The target is an internalin from Flavobacteriaceae, and the sequence used here may cover only one domain of the protein.

Target sequence: MVIDYPLYFTPNSDGYNDTWNIYSIDTQPDAIIYIFDRYGRLLKQLNPKGKGWDGTYNGNLMPTNDYWFTVEYREPKTNERKIMKAHFTLKR

The binder is a nanobody (VHH), with this starting sequence: QLQLVESGGGLVQAGGSMRLSCAASRNIANYLMGWHRQAPGKQRELVAKIFQDFTLYADSVKGRFTISRDNTKNTVYLQMNSLKVEDTAVYYCAADHIFDYDYYWGQGTQVTVSS

Folding the sequences together gives this model.
Amino acid sequence: MVIDYPLYFTPNSDGYNDTWNIYSIDTQPDAIIYIFDRYGRLLKQLNPKGKGWDGTYNGNLMPTNDYWFTVEYREPKTNERKIMKAHFTLKR
Amino acid sequence: QLQLVESGGGLVQAGGSMRLSCAASRNIANYLMGWHRQAPGKQRELVAKIFQDFTLYADSVKGRFTISRDNTKNTVYLQMNSLKVEDTAVYYCAADHIFDYDYYWGQGTQVTVSS
Repeated sequence: MVIDYPLYFTPNSDGYNDTWNIYSIDTQPDAIIYIFDRYGRLLKQLNPKGKGWDGTYNGNLMPTNDYWFTVEYREPKTNERKIMKAHFTLKR
Repeated sequence: QLQLVESGGGLVQAGGSMRLSCAASRNIANYLMGWHRQAPGKQRELVAKIFQDFTLYADSVKGRFTISRDNTKNTVYLQMNSLKVEDTAVYYCAADHIFDYDYYWGQGTQVTVSS
């Protein structure tokens, strides 16, 4: 399985790229997804079947910056536990 | 290299309580810390995770187990209440660095719940 994800998103309420999630992660309902800021603060745990991250933390807009995520999932064919880590850009 | 040492396991009667500790050899602030368990003949399974104020629990332990940490002691705890025979397993501490692929396991501590 290849984990594919948006390299950026633009949470400005225009109906396009307003949330961030891993592409097709809803096929992995047991996946565990965390989003961190560059200083290691956990901002959100995403639901694989949810609408994704809207770029907020405790009701506050997070600034334009890079953000990191981790995803734990099971490889469908081998049932092997896998972890992928990468980053993306929130643009305002 | 990060070393993890679990302690606090042993024999306990069903309905009892036990607290596990996981001492880390260095700072754990950037590690997603967790407890896993493996019963005889079963696959290792997630029990709980903690990072900062965020915690996550397996459904089988919600309301009975509490994960916590003390960053000043580089130690993670698992408070286990209302123990069931089904909780019998070797419990492993895990540390997963949030930015790198550093992943560490402890050697495990046996928890045996007798009826």

Numbering runs sequentially along each chain and follows no antibody scheme. The site combines a strand surface, including target Ile32, Tyr34, Phe36, Trp68 and Glu72, with a loop from Asp37 to Leu42 and a strand segment bearing Arg81, Ile83, Met84 and Lys85. In the starting design, CDR1 meets target Tyr34, CDR2 lies against the loop and neighbouring strands, and CDR3 reaches from the loop to target Lys85.

All structures and binding outcomes here come from computation, and none is measured. Each variant is built on, and compared with, the best design so far, called the working design.

## Variant 1: F99W

F99W, in CDR3, is predicted to destabilize the complex. Binder Phe99 rests against target Arg38, Gly40 and Trp68, where the loop meets the strands. The tryptophan variant has no reliable pose, so its contacts are unknown, but the larger ring may fit this corner poorly. Phe99 stays.

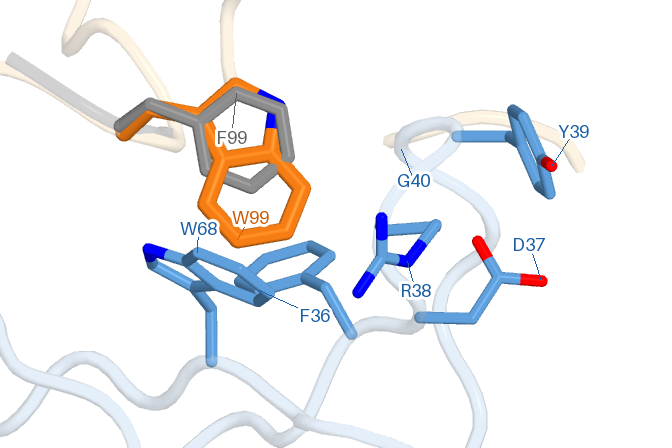
F99W overlaid on the working design's pose, with the old side chain gray, the new one orange and target residues, including Arg38, Gly40 and Trp68, blue. Dashes in these pictures mark polar contacts in a single prediction; the text counts only contacts that most of the models share.

## Variant 2: L56G

The CDR2 swap L56G is predicted to destabilize the complex and is dropped. Binder Leu56 only grazes target Ile32, Tyr34 and Gln45, and the variant cannot be placed with confidence. Such light contacts explain little. One possibility is that glycine loosens the backbone supporting the rest of CDR2.

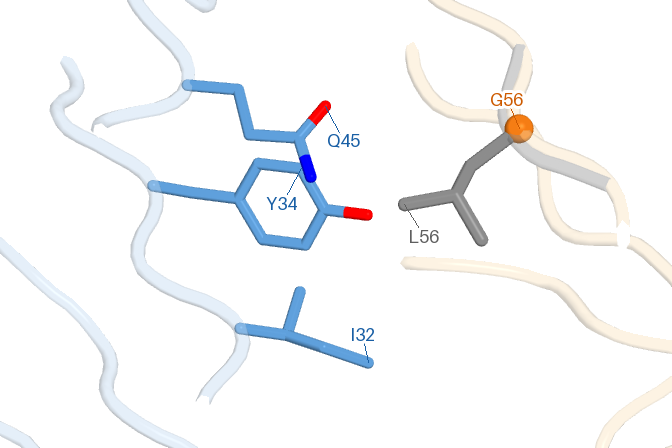
L56G overlaid on the working design's pose, beside target Ile32, Tyr34 and Gln45.

## Variant 3: Q52E/Y101W

Together, Q52E/Y101W are predicted to destabilize the complex. Binder Gln52 in CDR2 hydrogen-bonds to the backbone of target Gly40 and Leu42. Binder Tyr101 in CDR3 lies against target Met84 and Lys85 and hydrogen-bonds to the latter's backbone.

The new pose is uncertain. Glutamate lacks glutamine's hydrogen-bond donor, and tryptophan adds bulk while removing a hydroxyl, so either swap could be responsible. Neither is kept.

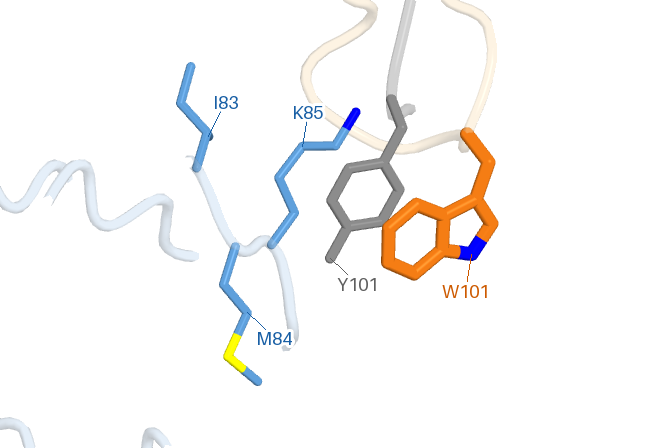
The Y101W swap, with target Ile83, Met84 and Lys85.

## Variant 4: F51Y

F51Y, in CDR2, is predicted to stabilize the complex greatly. Binder Phe51 sits against target Phe36, Gly40 and Leu42. Tyrosine preserves that packing and adds a hydrogen bond to the backbone of target Gly40. Elsewhere, binder Tyr103 gains contact with target Arg81.

Glycine leaves its backbone relatively accessible, so the likely benefit is that the hydroxyl finds a polar partner while the ring keeps its hydrophobic neighbours. This variant becomes the working design.

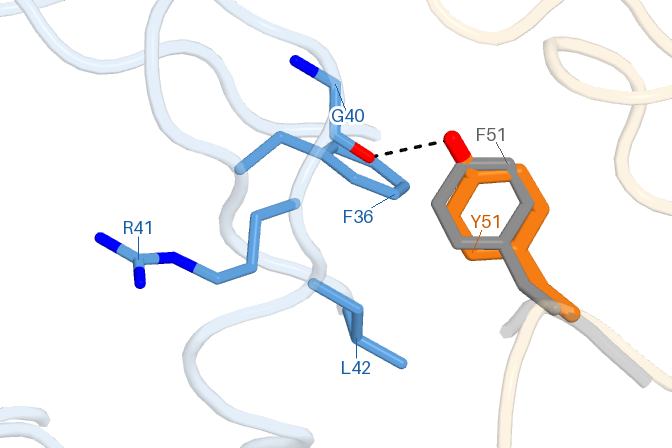
F51Y among target Phe36, Gly40, Arg41 and Leu42.

## Variant 5: Y51E/Y101L

A large destabilization is predicted for Y51E/Y101L, and the working design stands. Glutamate replaces the binder ring that covers target Phe36 and Leu42, while leucine cannot reproduce the side-chain hydrogen bond from binder Tyr101 to target Lys85. No dependable pose emerges. A charge on a hydrophobic patch is plausibly costly, though this pair does not separate the two effects.

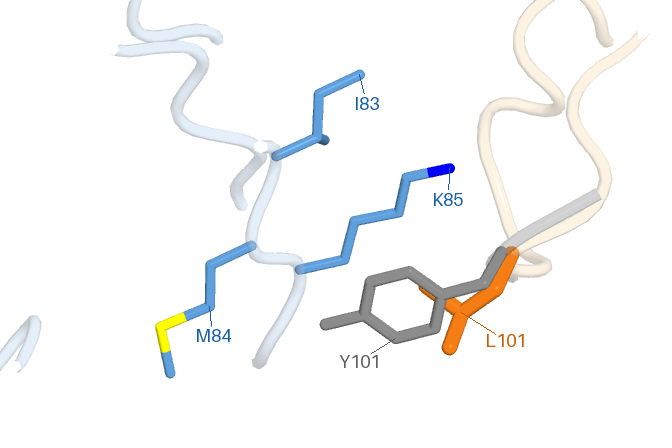
Y101L overlaid on the working design's pose, near target Ile83, Met84 and Lys85.

## Variant 6: I98T

In CDR3, I98T is predicted to destabilize the complex severely. Binder Ile98 contacts target Phe36 and Gly40, sharing that patch with binder Tyr51. Threonine is also branched near the backbone, but it is smaller and polar. Poorer hydrophobic coverage is a reasonable inference, although the variant's placement is too uncertain to show it. Ile98 is retained.

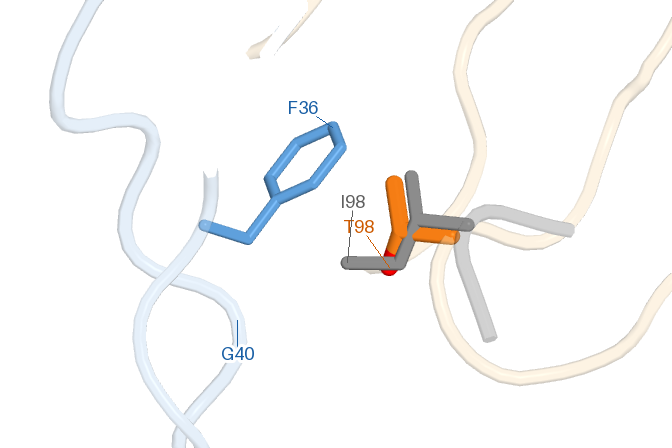
I98T overlaid on the working design's pose, next to target Phe36 and Gly40.

## Variant 7: Y101W

On its own, Y101W is predicted to destabilize the complex. Binder Trp101 still touches target Met84, but loses tyrosine's packing against target Lys85 and its hydrogen bond to that residue's backbone. The bulkier ring may be hard to seat along this strand, and the swap is set aside.

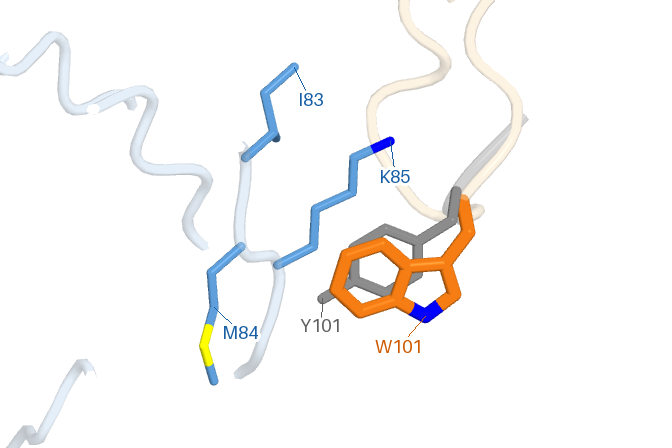
Y101W alongside target Ile83, Met84 and Lys85.

## Variant 8: Y103N

Y103N, in CDR3, leaves predicted stability about the same. Binder Tyr103 lies against target Arg81 and Ile83 and hydrogen-bonds to Arg81, whereas asparagine bonds to target Lys85.

Other contacts shift too. Binder Leu32 meets target Thr70, binder His36 meets target Arg81, and binder Arg44 makes a backbone hydrogen bond to target Arg74. Meanwhile, binder Asp96 loses its salt bridge to target Lys85, and binder Tyr101 leaves target Met84. These gains and losses may cancel, and the working design keeps Tyr103.

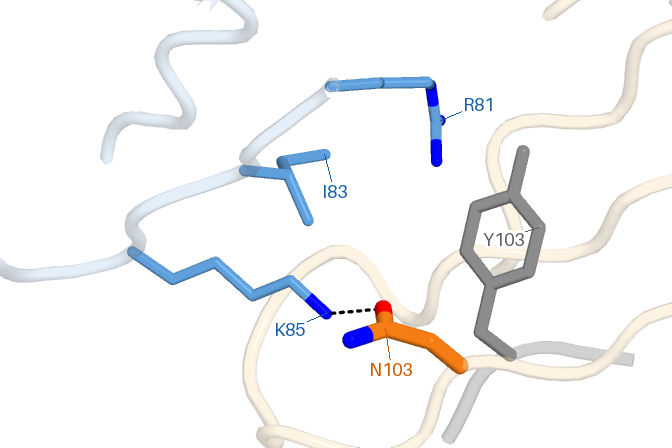
Y103N with target Arg81, Ile83 and Lys85.

## Variant 9: Y51R/F54W

The CDR2 pair Y51R/F54W is predicted to destabilize the complex strongly. Binder Tyr51 and Phe54 both touch target Leu42, with Tyr51 also engaging target Phe36 and Gly40. The variant yields no trustworthy contacts. Arginine brings a flexible, charged chain to a largely nonpolar spot, and tryptophan may crowd the loop, but their effects cannot be told apart. Both are discarded.

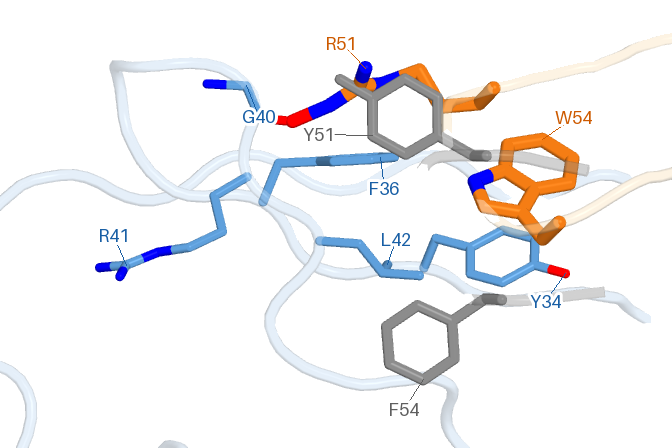
Y51R/F54W with target Tyr34, Phe36, Gly40, Arg41 and Leu42.

## Variant 10: Y51W

With Y51W, the prediction is a much less stable complex, so binder Tyr51 remains. Tyrosine's fit against target Phe36, Gly40 and Leu42 gives way to an uncertain pose. An aromatic ring alone appears insufficient: tryptophan has a different outline and no hydroxyl to offer the backbone of target Gly40.

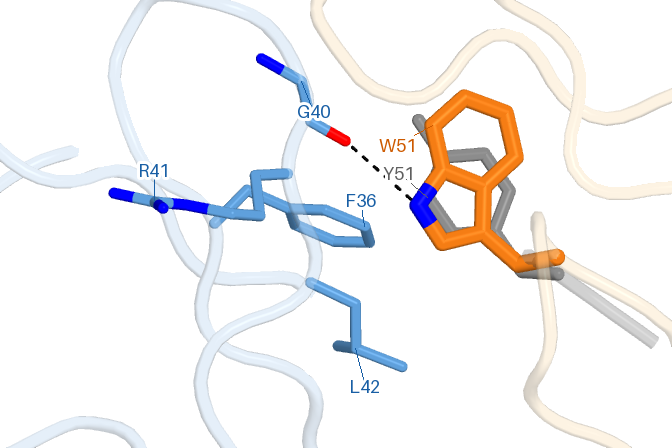
Y51W beside target Phe36, Gly40, Arg41 and Leu42.

## Variant 11: D100E

The CDR3 swap D100E is predicted to leave stability essentially unchanged. Binder Asp100 hydrogen-bonds to target Lys85 through its own backbone, and Glu100 does the same. Lengthening the side chain preserves both that bond and the negative charge, which fits the neutral result. The swap is not adopted.

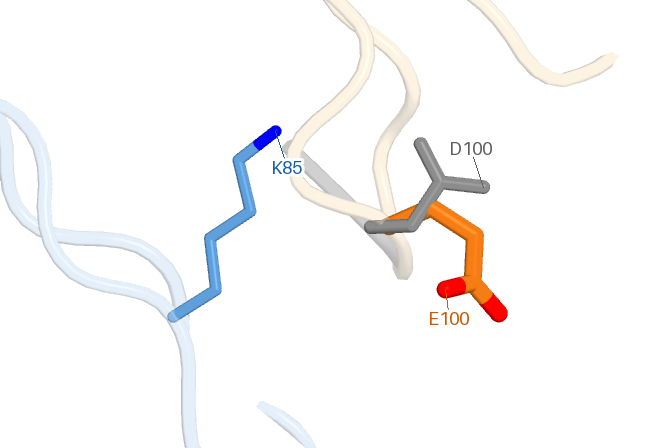
D100E next to target Lys85.

## Variant 12: L32V/Y51N

L32V/Y51N is predicted to destabilize the complex sharply. Binder Leu32 in CDR1 leans on target Tyr34, while binder Tyr51 covers target Phe36, Gly40 and Leu42. Both replacements are shorter and may fall short of those partners, even though asparagine can form hydrogen bonds. The pose is unreliable, neither swap can be singled out, and neither is carried forward.

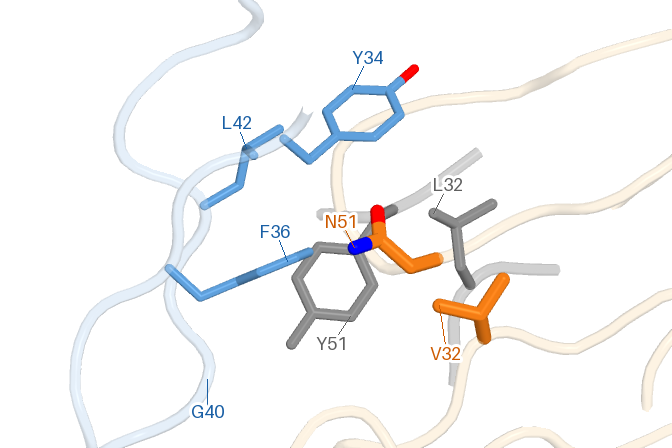
L32V/Y51N with target Tyr34, Phe36, Gly40 and Leu42.

## Variant 13: Y101S

Predicted stability holds roughly level with Y101S. Binder Ser101 only brushes target Lys85, giving up tyrosine's packing against target Met84 and Lys85 and its hydrogen bond to the strand. Those contacts therefore seem dispensable, which suggests that the Y101W penalty comes more from accommodating tryptophan than from losing them. The working design keeps Tyr101.

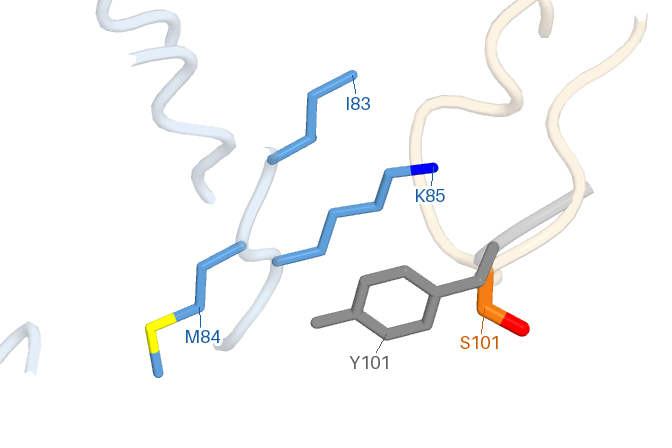
Y101S near target Ile83, Met84 and Lys85.

## Variant 14: K49F

K49F, in CDR2, is predicted to destabilize the complex by a wide margin. Binder Lys49 lies against target Ile32 and forms a salt bridge with target Glu72. Phenylalanine cannot pair with that acid, and the variant has no well-defined pose. The lost charge, the rigid ring or both may be to blame, and Lys49 stays.

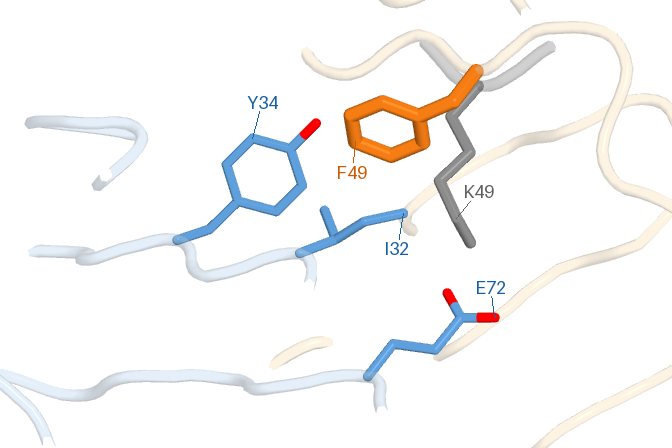
K49F with target Ile32, Tyr34 and Glu72.

## Variant 15: L32W

In CDR1, L32W is predicted to stabilize the complex. Binder Trp32 keeps leucine's contact with target Tyr34 and extends to target Leu42. Elsewhere, binder Gln43 loses a hydrogen bond to target Asn79, and binder Tyr103 loses its packing and hydrogen bond with target Arg81. Broader coverage of the hydrophobic surface around target Tyr34 may outweigh these losses. Trp32 joins the working design.

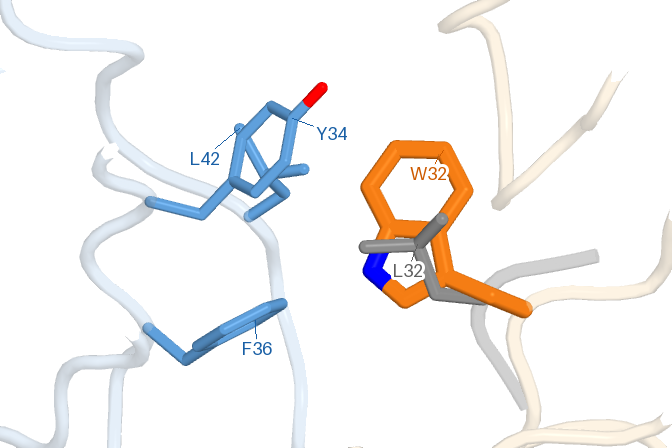
L32W beside target Tyr34, Phe36 and Leu42.

## Variant 16: D100T

D100T is predicted to stabilize the complex and is carried forward. Binder Thr100 makes the same backbone hydrogen bond to target Lys85 as aspartate, so the contacts do not explain the gain. Since glutamate makes no difference here, removing the charge may help, or threonine's branching may favor an extended backbone against the target strand.

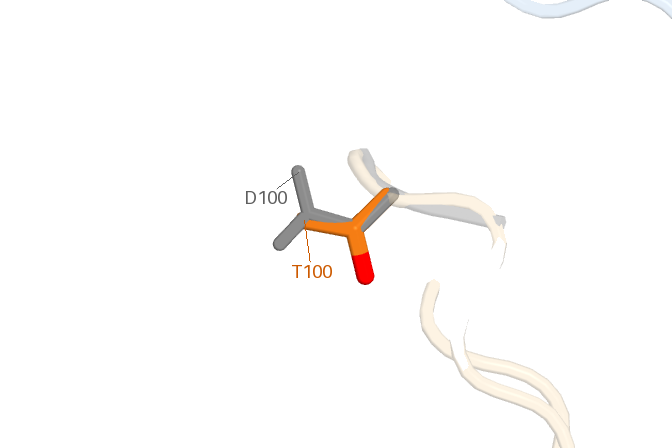
D100T, with no target residue close enough to be drawn.

## Variant 17: A29D/F54A

A more stable complex is predicted for A29D/F54A, and both swaps enter the working design. Binder position 29 in CDR1 has no persistent target contact as either alanine or aspartate. Binder Phe54 rests on target Leu42, which Ala54 scarcely reaches, and binder Trp32 also loses contact with that leucine.

These contacts do not account for the improvement, and neither swap can take the credit alone. The result does suggest that a ring at binder position 54 is unnecessary in this setting.

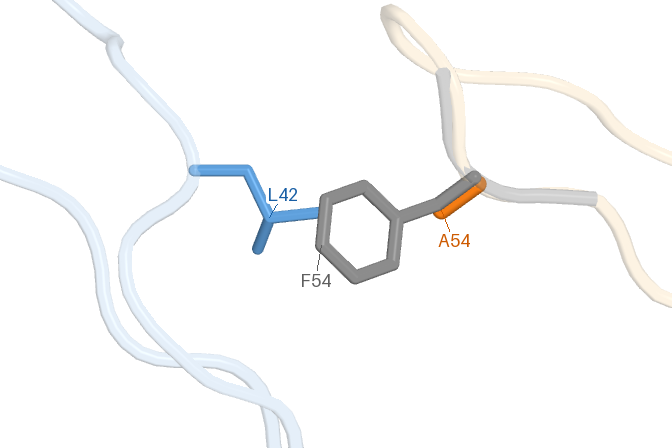
The F54A swap next to target Leu42.

## Variant 18: I98L

I98L is predicted to destabilize the complex greatly and is not kept. Binder Leu98 touches target Phe36 and Gly40, as isoleucine does. Binder Ala54 even gains contact with target Tyr34, and binder Leu56 with target Ile32, so the contacts leave the penalty unexplained. Taken with I98T, the result suggests that this position needs both isoleucine's hydrophobic bulk and its particular branching.

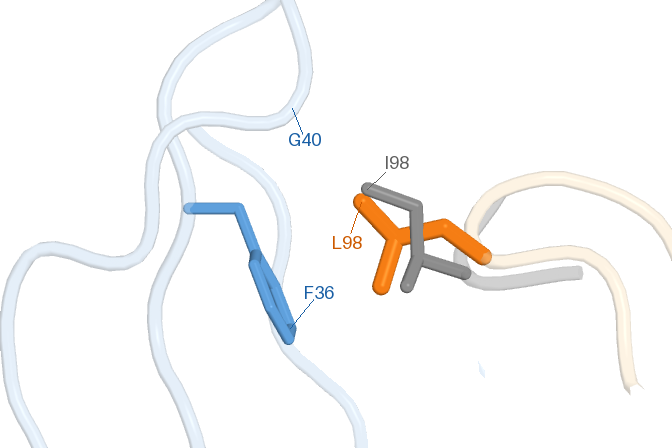
I98L with target Phe36 and Gly40.

## The resulting design

The best design overall is variant 17, which carries A29D/L32W/F51Y/F54A/D100T. It is predicted to form a far more stable complex than the starting design, and its interface is modelled with confidence.

Final sequence: QLQLVESGGGLVQAGGSMRLSCAASRNIDNYWMGWHRQAPGKQRELVAKIYQDATLYADSVKGRFTISRDNTKNTVYLQMNSLKVEDTAVYYCAADHIFTYDYYWGQGTQVTVSS

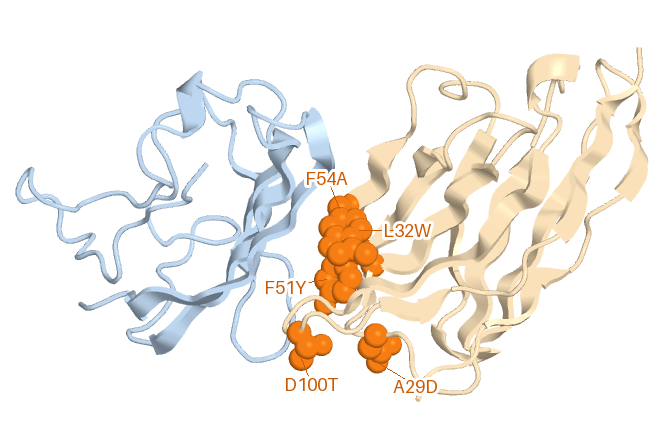
The whole final complex, with the target pale blue, the binder pale orange and the side chains that differ from the start as orange spheres.

## What this target wants from a binder

The predictions favor a closely fitted cover for target Phe36, Gly40 and Leu42. Binder position 51 does best with tyrosine, which combines ring packing with a hydrogen bond to the loop backbone, and position 98 with isoleucine. Binder Phe99 is preferred to tryptophan beside target Arg38 and Trp68, whereas tryptophan is preferred to leucine at binder position 32, against target Tyr34.

Among the polar contacts, the predictions favor keeping binder Lys49 opposite target Glu72. Binder Gln52 bonds to the loop backbone, though it is never swapped alone. Target Lys85 is held by the backbones of binder His97 and Thr100 and by a salt bridge from binder Asp96, with threonine favored over an acid at position 100.

There is more freedom at binder positions 101 and 103, which individually accept serine and asparagine, respectively, and at 54, where alanine does well alongside Asp29. The swaps predicted to be costly in the binder are tryptophan at 51, 99 or 101, phenylalanine at 49, glycine at 56, and threonine or even leucine at 98. Charged or small polar residues at 51 also look unfavorable, although that evidence comes only from paired swaps.